The target is nitrogen regulatory protein P-II from Spirochaetales, one of a family of signalling proteins that regulate nitrogen metabolism. Its site spans two helices and a loop, with small nonpolar side chains and a tyrosine bordered by lysines and acidic residues. The binder is a nanobody, numbered sequentially along its chain.

Target sequence: MQRVEIISNKSVEDDVTQALEEYVPDILYTKFPLVYGRGGNDRKLGNTTWPEKNFVLVSYIEDEDLPKVQAVMKAIKKKFPGEGIKLFAIKAEEPF

Starting nanobody: QWQLVESGGGLVQAGGSLRLSCTASGFSFGNEMDGWYRQTAGNEREWVAFIILFDVTQYADSVKGRFTISRDNAKNTVYLQMNSLKPEDTAVYYCATFVVIDKPAREYKEYWGQGTPVTVSS

In silico complex, binder last:
Amino acid sequence: MQRVEIISNKSVEDDVTQALEEYVPDILYTKFPLVYGRGGNDRKLGNTTWPEKNFVLVSYIEDEDLPKVQAVMKAIKKKFPGEGIKLFAIKAEEPF
Amino acid sequence: QWQLVESGGGLVQAGGSLRLSCTASGFSFGNEMDGWYRQTAGNEREWVAFIILFDVTQYADSVKGRFTISRDNAKNTVYLQMNSLKPEDTAVYYCATFVVIDKPAREYKEYWGQGTPVTVSS
Repeated sequence: MQRVEIISNKSVEDDVTQALEEYVPDILYTKFPLVYGRGGNDRKLGNTTWPEKNFVLVSYIEDEDLPKVQAVMKAIKKKFPGEGIKLFAIKAEEPF
Repeated sequence: QWQLVESGGGLVQAGGSLRLSCTASGFSFGNEMDGWYRQTAGNEREWVAFIILFDVTQYADSVKGRFTISRDNAKNTVYLQMNSLKPEDTAVYYCATFVVIDKPAREYKEYWGQGTPVTVSS
């Protein structure tokens, strides 16, 4: 089982959740719909980084679904190449 | 009715190449996940590759770097280019498409081909 954690710009929240539900239809997730992050995506513009408005999505998935989640996030990054979008995955034990 | 038809399977020597094709009839490829799966005798069907929105692809580790999935929507066809074939790639290859037809109700349809056998001799 994998714990996946998506930390992403708030502007793409609906694109992320809609694509996950389309390609991983049984996905269960919990969302923190508004968080403030300090990002490193300012180098293109030479600007001081301001706190970004982000969301965090957490899901525990079977190992077989990780490639699907990864592909969804690659597609979102391709659609929004300038937005801060990160996926992290770690091994997790089964829930009680 | 809606059908997927695989072709391009056969016998090939190790190190060789094959190109599998999967043509849809009765519907058009679009926003769904299209993929290839394979099954060896006595084993469960395993995922090989898939393609989704914006032609984003993903591969099983066992085929990464050797296999390439692609899609030609004008021909309503999904391809699997298999290079540097190994005897371990011997299997029946299935094309599959998974379509969400109602997101609020989470209704899904699965379409599977009949399979095309691939034999890689050593």

All structures and outcomes described here are computed, and none is measured. Each mutant is made from and compared with the template, the best design up to that point.

In the starting design, the binder's CDR2 lies along the target helix running from P67 to K79, CDR1 meets target Y23 and K68, and CDR3 reaches target E22 and P25.

## Mutant 1: F50V/I52N

With F50V/I52N, the modelled interaction gets much weaker. In the template's CDR2, F50 rests against target P67, K68 and A71, and I52 against target Y23 and A71. The mutant cannot be placed reliably on the target. Shrinking one side chain and making the other polar probably uncovers this nonpolar patch, though the two effects cannot be separated.

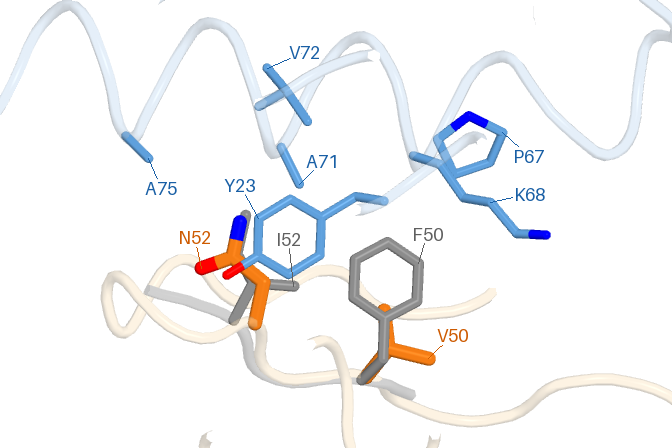
F50V/I52N laid onto the template's pose near target Y23, P67, K68 and A71, with old side chains gray, new ones orange and target residues blue. Throughout, dashed lines are the polar contacts of just the one model drawn; the text goes by what most predictions agree on, which may be fewer bonds.

## Mutant 2: I52L/V100K

I52L/V100K is a far poorer predicted binder. Leucine changes the branching of the side chain facing target Y23 and A71, while lysine replaces the CDR3 valine that touches target E22. A salt bridge there is chemically plausible, but no dependable complex emerges, and either edit could be responsible.

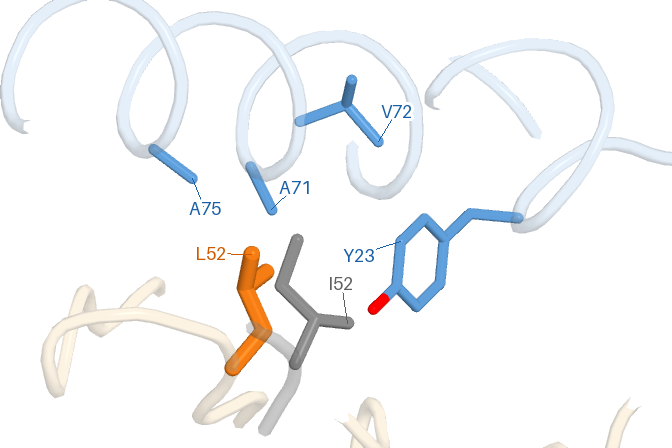
I52L beside target Y23, A71, V72 and A75.

## Mutant 3: F50Q/I52F

Predicted affinity falls sharply with F50Q/I52F, and the binding geometry becomes uncertain. The ring over target P67, K68 and A71 gives way to an amide, and a new ring replaces the isoleucine by target Y23. An aromatic group at binder position 52 apparently cannot stand in for one at 50.

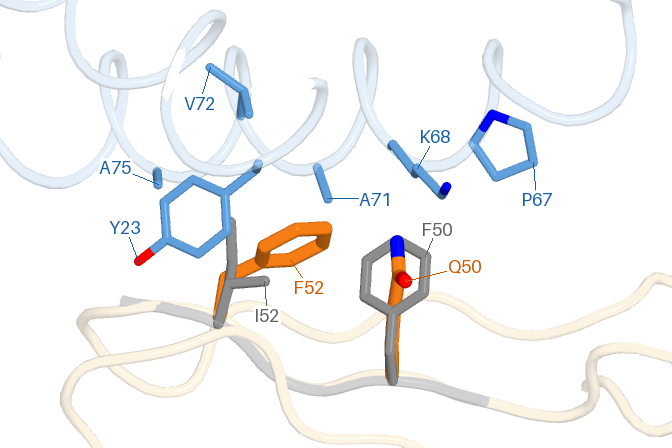
F50Q/I52F laid onto the template's pose near target Y23, P67, K68 and A71.

## Mutant 4: F50L/Y108T

F50L/Y108T is predicted to be damaging. The binder gives up the ring over target P67, K68 and A71, and also the CDR3 ring against target P25. Proline often stacks well on aromatic faces, so both edits may cost packing, although the new pose is too uncertain to show it.

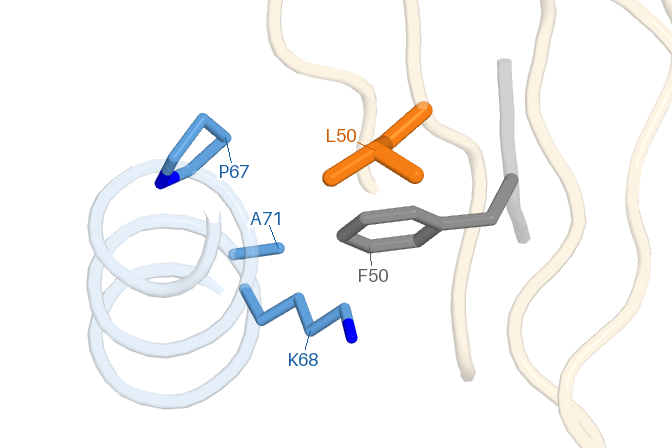
F50L beside target P67, K68 and A71.

## Mutant 5: F50E

F50E alone makes the modelled interaction much weaker, leaving no reliable pose. Although target K68 might seem to invite an acid, the original phenylalanine also covers target P67 and A71. The likely requirement is a nonpolar face, in a spot where burying a carboxylate would be costly.

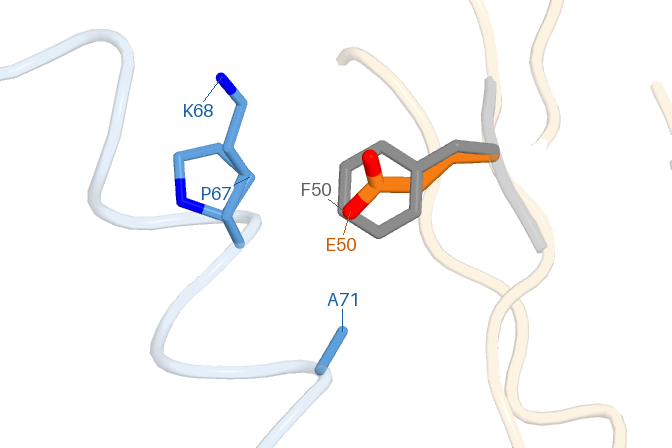
F50E laid onto the template's pose beside target P67, K68 and A71.

## Mutant 6: M33L/F54Y

Predicted affinity rises with M33L/F54Y, which becomes the template. In CDR1, L33 keeps methionine's contacts with target Y23 and K68. In CDR2, Y54 still lies against target A75 and K79 and retains the backbone hydrogen bond to target K78, though it no longer packs against that residue. These similar contacts neither explain the gain nor assign it to one edit.

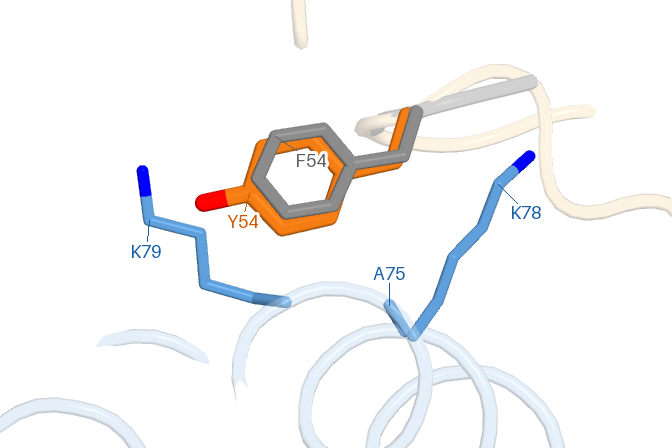
F54Y beside target A75, K78 and K79.

## Mutant 7: Y54D

Y54D yields a poorer predicted binder. Despite the nearby target lysines K78 and K79, aspartate finds no lasting partner, which suggests that the ring's packing matters more here than charge.

The surrounding interface shifts. Binder D55 gains a salt bridge to target K78, binder T57 a backbone hydrogen bond to target K74, and binder F98 contact with target K68. Meanwhile, the binder's I52 and L53 let go of target V72 and Y23, respectively.

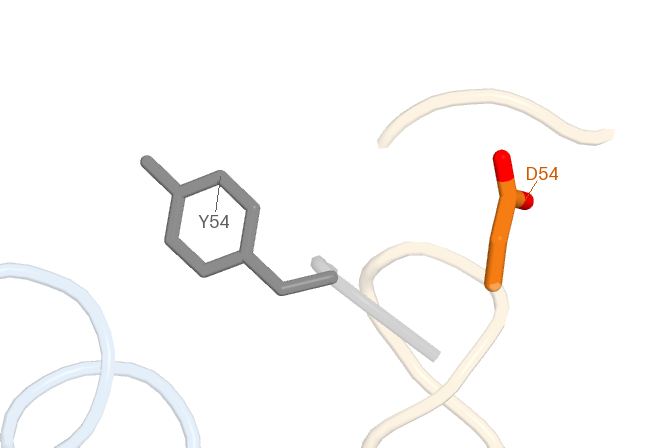
Y54D, with the template laid onto the new pose and no target residue close enough to draw.

## Mutant 8: F98L

F98L is predicted to be advantageous and is carried forward. The CDR3 phenylalanine has no stable contact with the target, whereas leucine settles against target P25. Binder K103 also gains hydrogen bonds to the side chain and backbone of target Q18, plus contact with target E21. The smaller residue may let the whole loop seat more closely.

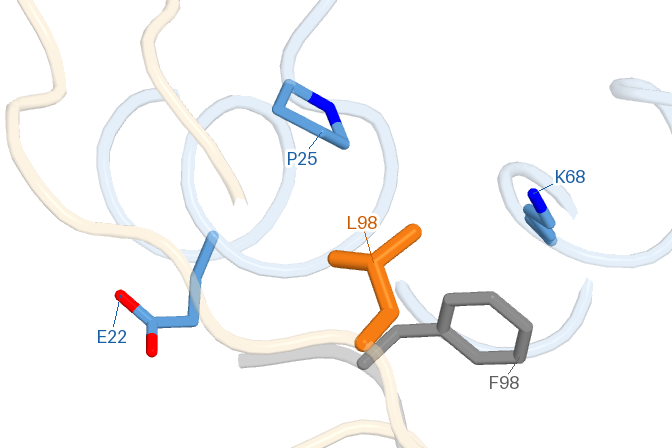
F98L among target E22, P25 and K68.

## Mutant 9: F50W/V100H

The modelled interaction gets far weaker with F50W/V100H. Tryptophan may be too bulky for the place against target P67, K68 and A71, and histidine may fit poorly where valine meets target E22 and P25. Without a trustworthy pose, neither explanation can be singled out.

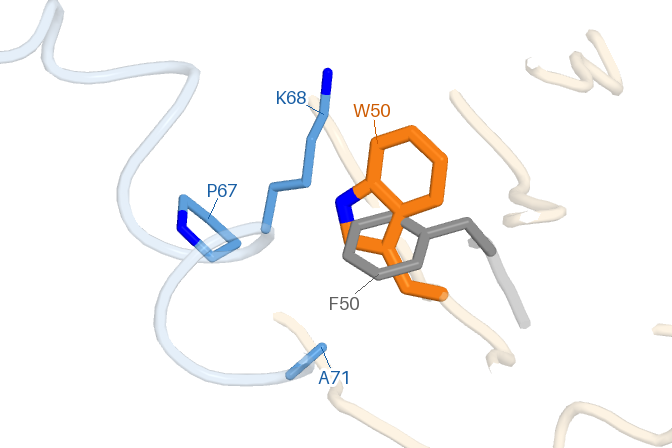
F50W beside target P67, K68 and A71.

## Mutant 10: V56W/Q58V

V56W/Q58V is predicted to be severely damaging. In the template's CDR2, V56 fits against target A71, K74 and A75, while Q58 hydrogen bonds to target Q70, K74 and the P67 backbone. Valine cannot supply those bonds, and tryptophan may crowd the helix, but the mutant has no well-defined placement to confirm either cause.

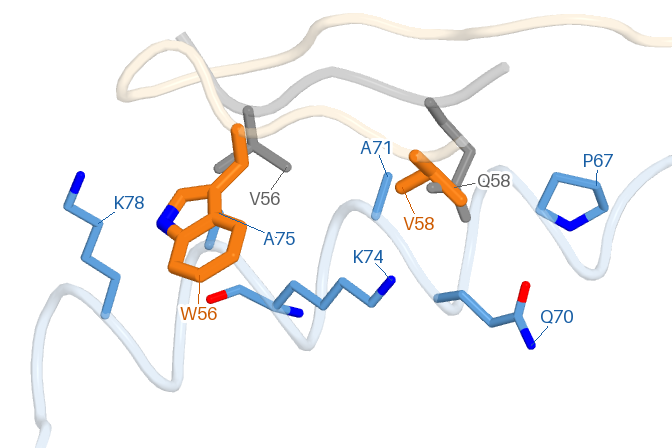
V56W/Q58V along target P67, Q70, A71, K74 and A75.

## Mutant 11: V100R/Y108M

With V100R/Y108M, predicted affinity falls steeply. Arginine forms a salt bridge with target E22 but loses valine's contact with target P25. Methionine still touches that proline but lacks tyrosine's packing and hydrogen bond with target D26. Farther away, binder L53 and Q58 lose their hydrogen bonds to target Y23 and P67, respectively. The new charge pair seems unable to repay this wider disturbance.

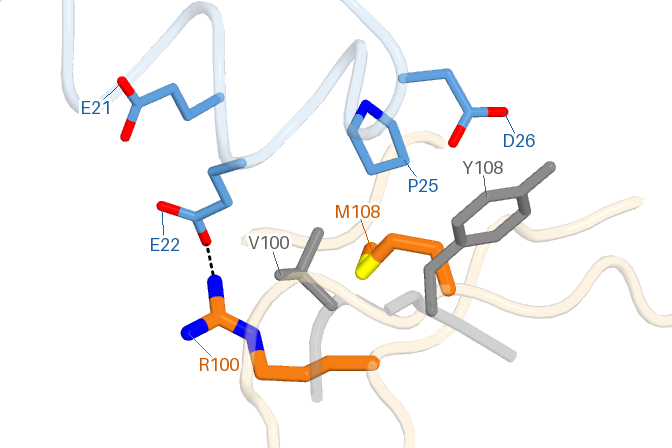
V100R/Y108M near target E21, E22, P25 and D26.

## Mutant 12: K103R

K103R is predicted to be tolerated, and the template keeps its lysine. That CDR3 residue hydrogen bonds to target Q18 and pairs with target E22, whereas arginine leans on Q18 and pairs with target E21. Binder R106 also loses contact with target L28. Adjacent glutamates appear to give either cation a partner.

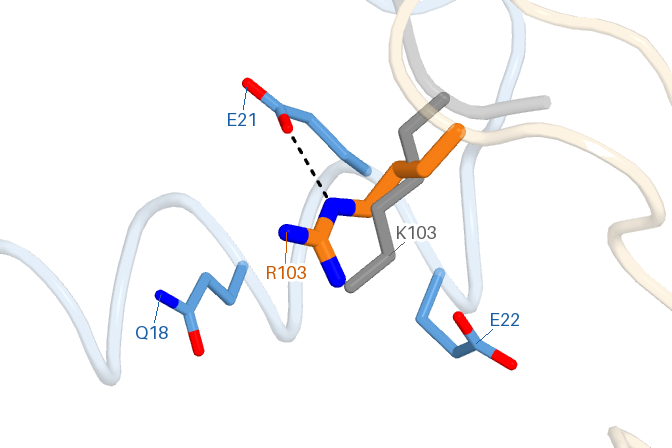
K103R beside target Q18, E21 and E22.

## Mutant 13: E32K

E32K weakens the modelled interaction. This CDR1 position only grazes target Y23 with either side chain, so its own contacts do not explain the result. The charge reversal may act indirectly: binder L53 loses its backbone hydrogen bond to target Y23, binder V56 its contact with target A71, and binder Q58 its bond to the target P67 backbone.

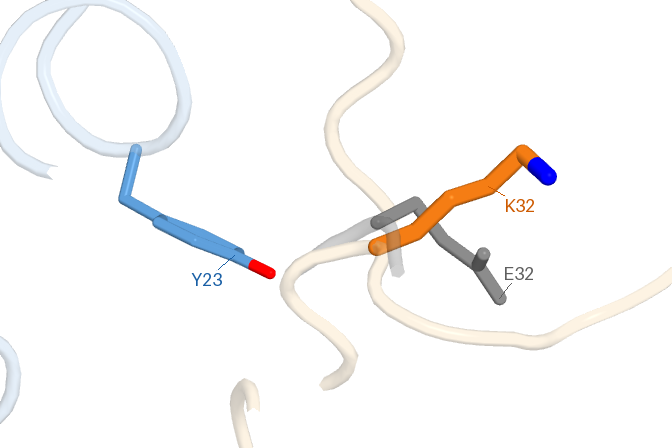
E32K near target Y23.

## Mutant 14: I52M/R106Y

I52M/R106Y is a much poorer predicted binder, with no convincing pose. In the template, I52 nestles against target Y23, V72 and A71, and R106 in CDR3 lies across target P25, D26 and L28. Every replacement of I52 so far accompanies a large loss, suggesting that its branched shape matters, but each comes with a second edit.

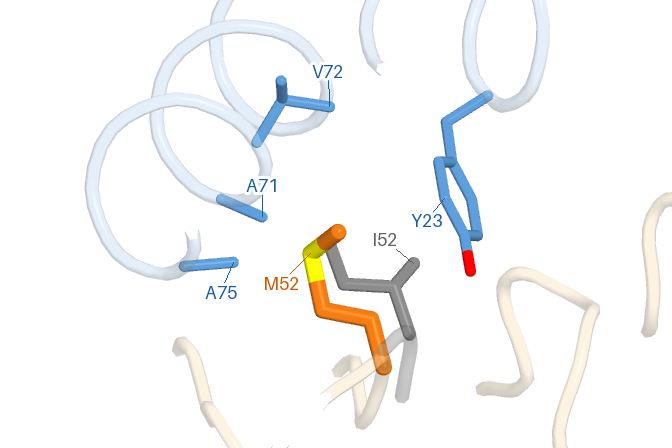
I52M beside target Y23, A71, V72 and A75.

## Mutant 15: L53R

The modelled interaction gets stronger with L53R, and the edit joins the template. This CDR2 position keeps its packing and backbone hydrogen bond with target Y23, and arginine adds a side-chain hydrogen bond to the same residue. That bond plausibly outweighs the contacts lost between leucine and target A75 and between binder I52 and target V72.

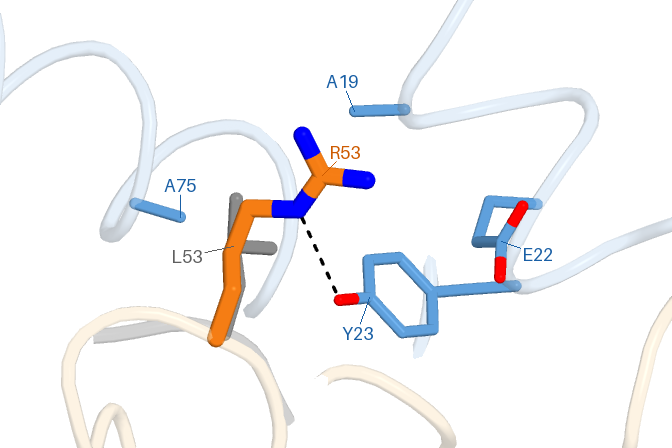
L53R among target A19, E22, Y23 and A75.

## Mutant 16: D102S

D102S leaves predicted affinity about level and is not retained. Neither side chain at this CDR3 position engages the target consistently, so the acid probably contributes little to recognition.

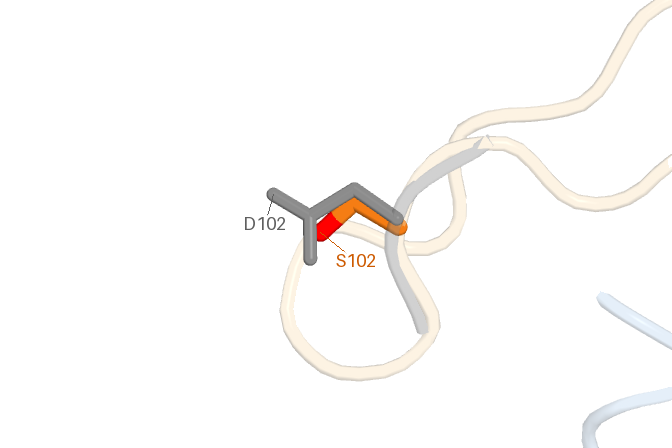
D102S, with no target residue close enough to draw.

## Mutant 17: G30K

G30K is predicted to be tolerated, without displacing the template. Neither glycine nor lysine at this CDR1 position holds a target contact. Binder K103 loses a hydrogen bond to target Q18, at little apparent cost.

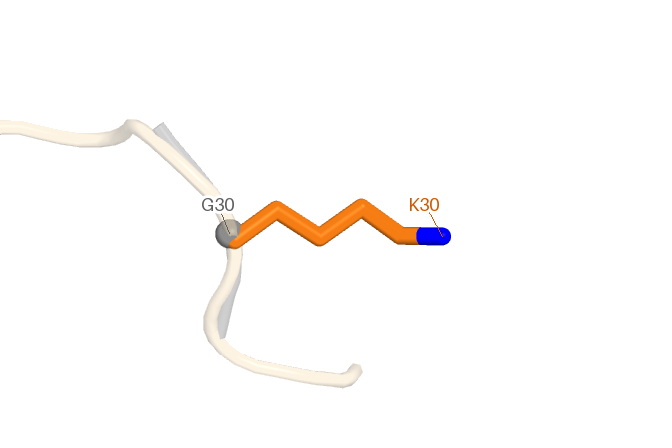
G30K, with no target residue near enough to appear.

## Mutant 18: R53L/R106K

Predicted affinity falls a long way with R53L/R106K. Leucine regains target A75 but makes no hydrogen bond to target Y23, and lysine loses arginine's contact with target P25. Binder Y54 trades packing against target K78 for a hydrogen bond to target K79, binder V100 leaves target P25, and binder K103 releases the target Q18 backbone. Undoing L53R probably explains part of the drop, and its size hints that R106K also contributes.

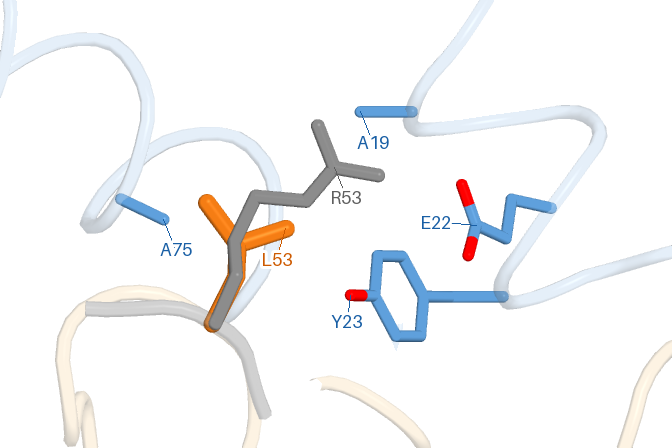
R53L among target A19, E22, Y23 and A75.

## Mutant 19: Y54F

With Y54F, the modelled interaction is essentially unchanged, and the template keeps tyrosine. Both residues lie against target A75, K78 and K79 and make the backbone hydrogen bond to K78, so the hydroxyl appears dispensable. This points to M33L as the source of the gain in mutant 6, although the template has since changed.

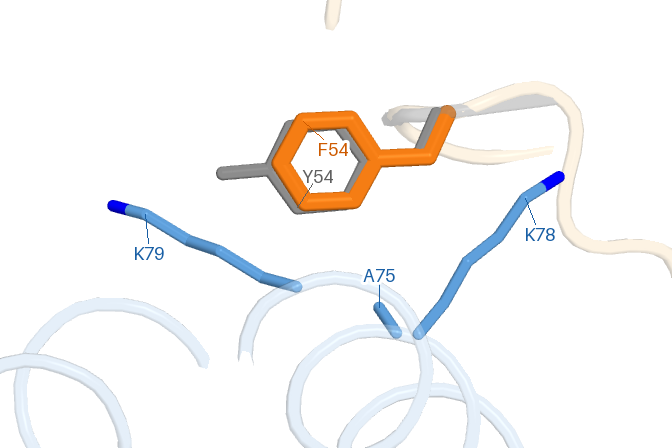
Y54F beside target A75, K78 and K79.

## The resulting design

The best design overall carries M33L/L53R/F54Y/F98L. It is a far better predicted binder than the starting nanobody, and its interface is modelled with confidence.

Final nanobody: QWQLVESGGGLVQAGGSLRLSCTASGFSFGNELDGWYRQTAGNEREWVAFIIRYDVTQYADSVKGRFTISRDNAKNTVYLQMNSLKPEDTAVYYCATLVVIDKPAREYKEYWGQGTPVTVSS

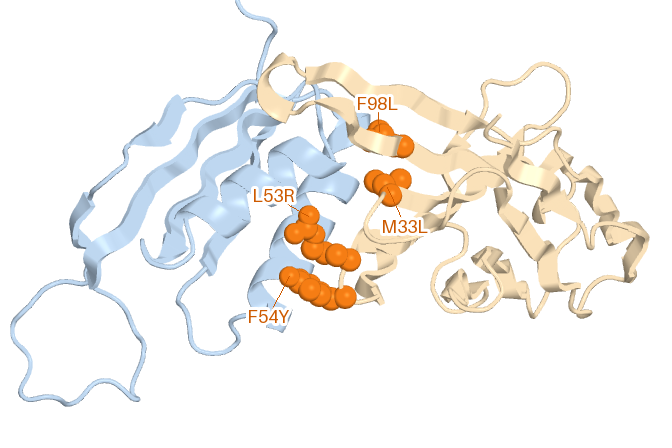
The whole final complex, with the target pale blue, the binder pale orange and side chains that differ from the start shown as orange spheres.

## What the target asks of a binder

The predictions favor a closely fitted nonpolar surface over target Y23, P67, A71 and A75. On the binder, this means phenylalanine at 50 and either phenylalanine or tyrosine at 54. Paired edits give less direct support to leucine at 33, isoleucine at 52, a compact valine at 56 and a hydrogen-bonding glutamine at 58.

Around that core, they favor arginine at binder position 53, bonding to target Y23, and leucine at 98, against target P25. Either lysine or arginine serves at binder position 103, beside the target's glutamates. Binder V100, R106 and Y108 cover the target's P25 loop and are best kept, though none is tested alone. Binder positions 30 and 102 accept the edits tried.

The predictions argue against acids at binder positions 50 and 54, against lysine at 32, and, less directly, against reshaping the close-packed residues or putting a cation at 100. At this site, a nearby opposite charge appears to be a poor reason to give up a side chain that already packs well.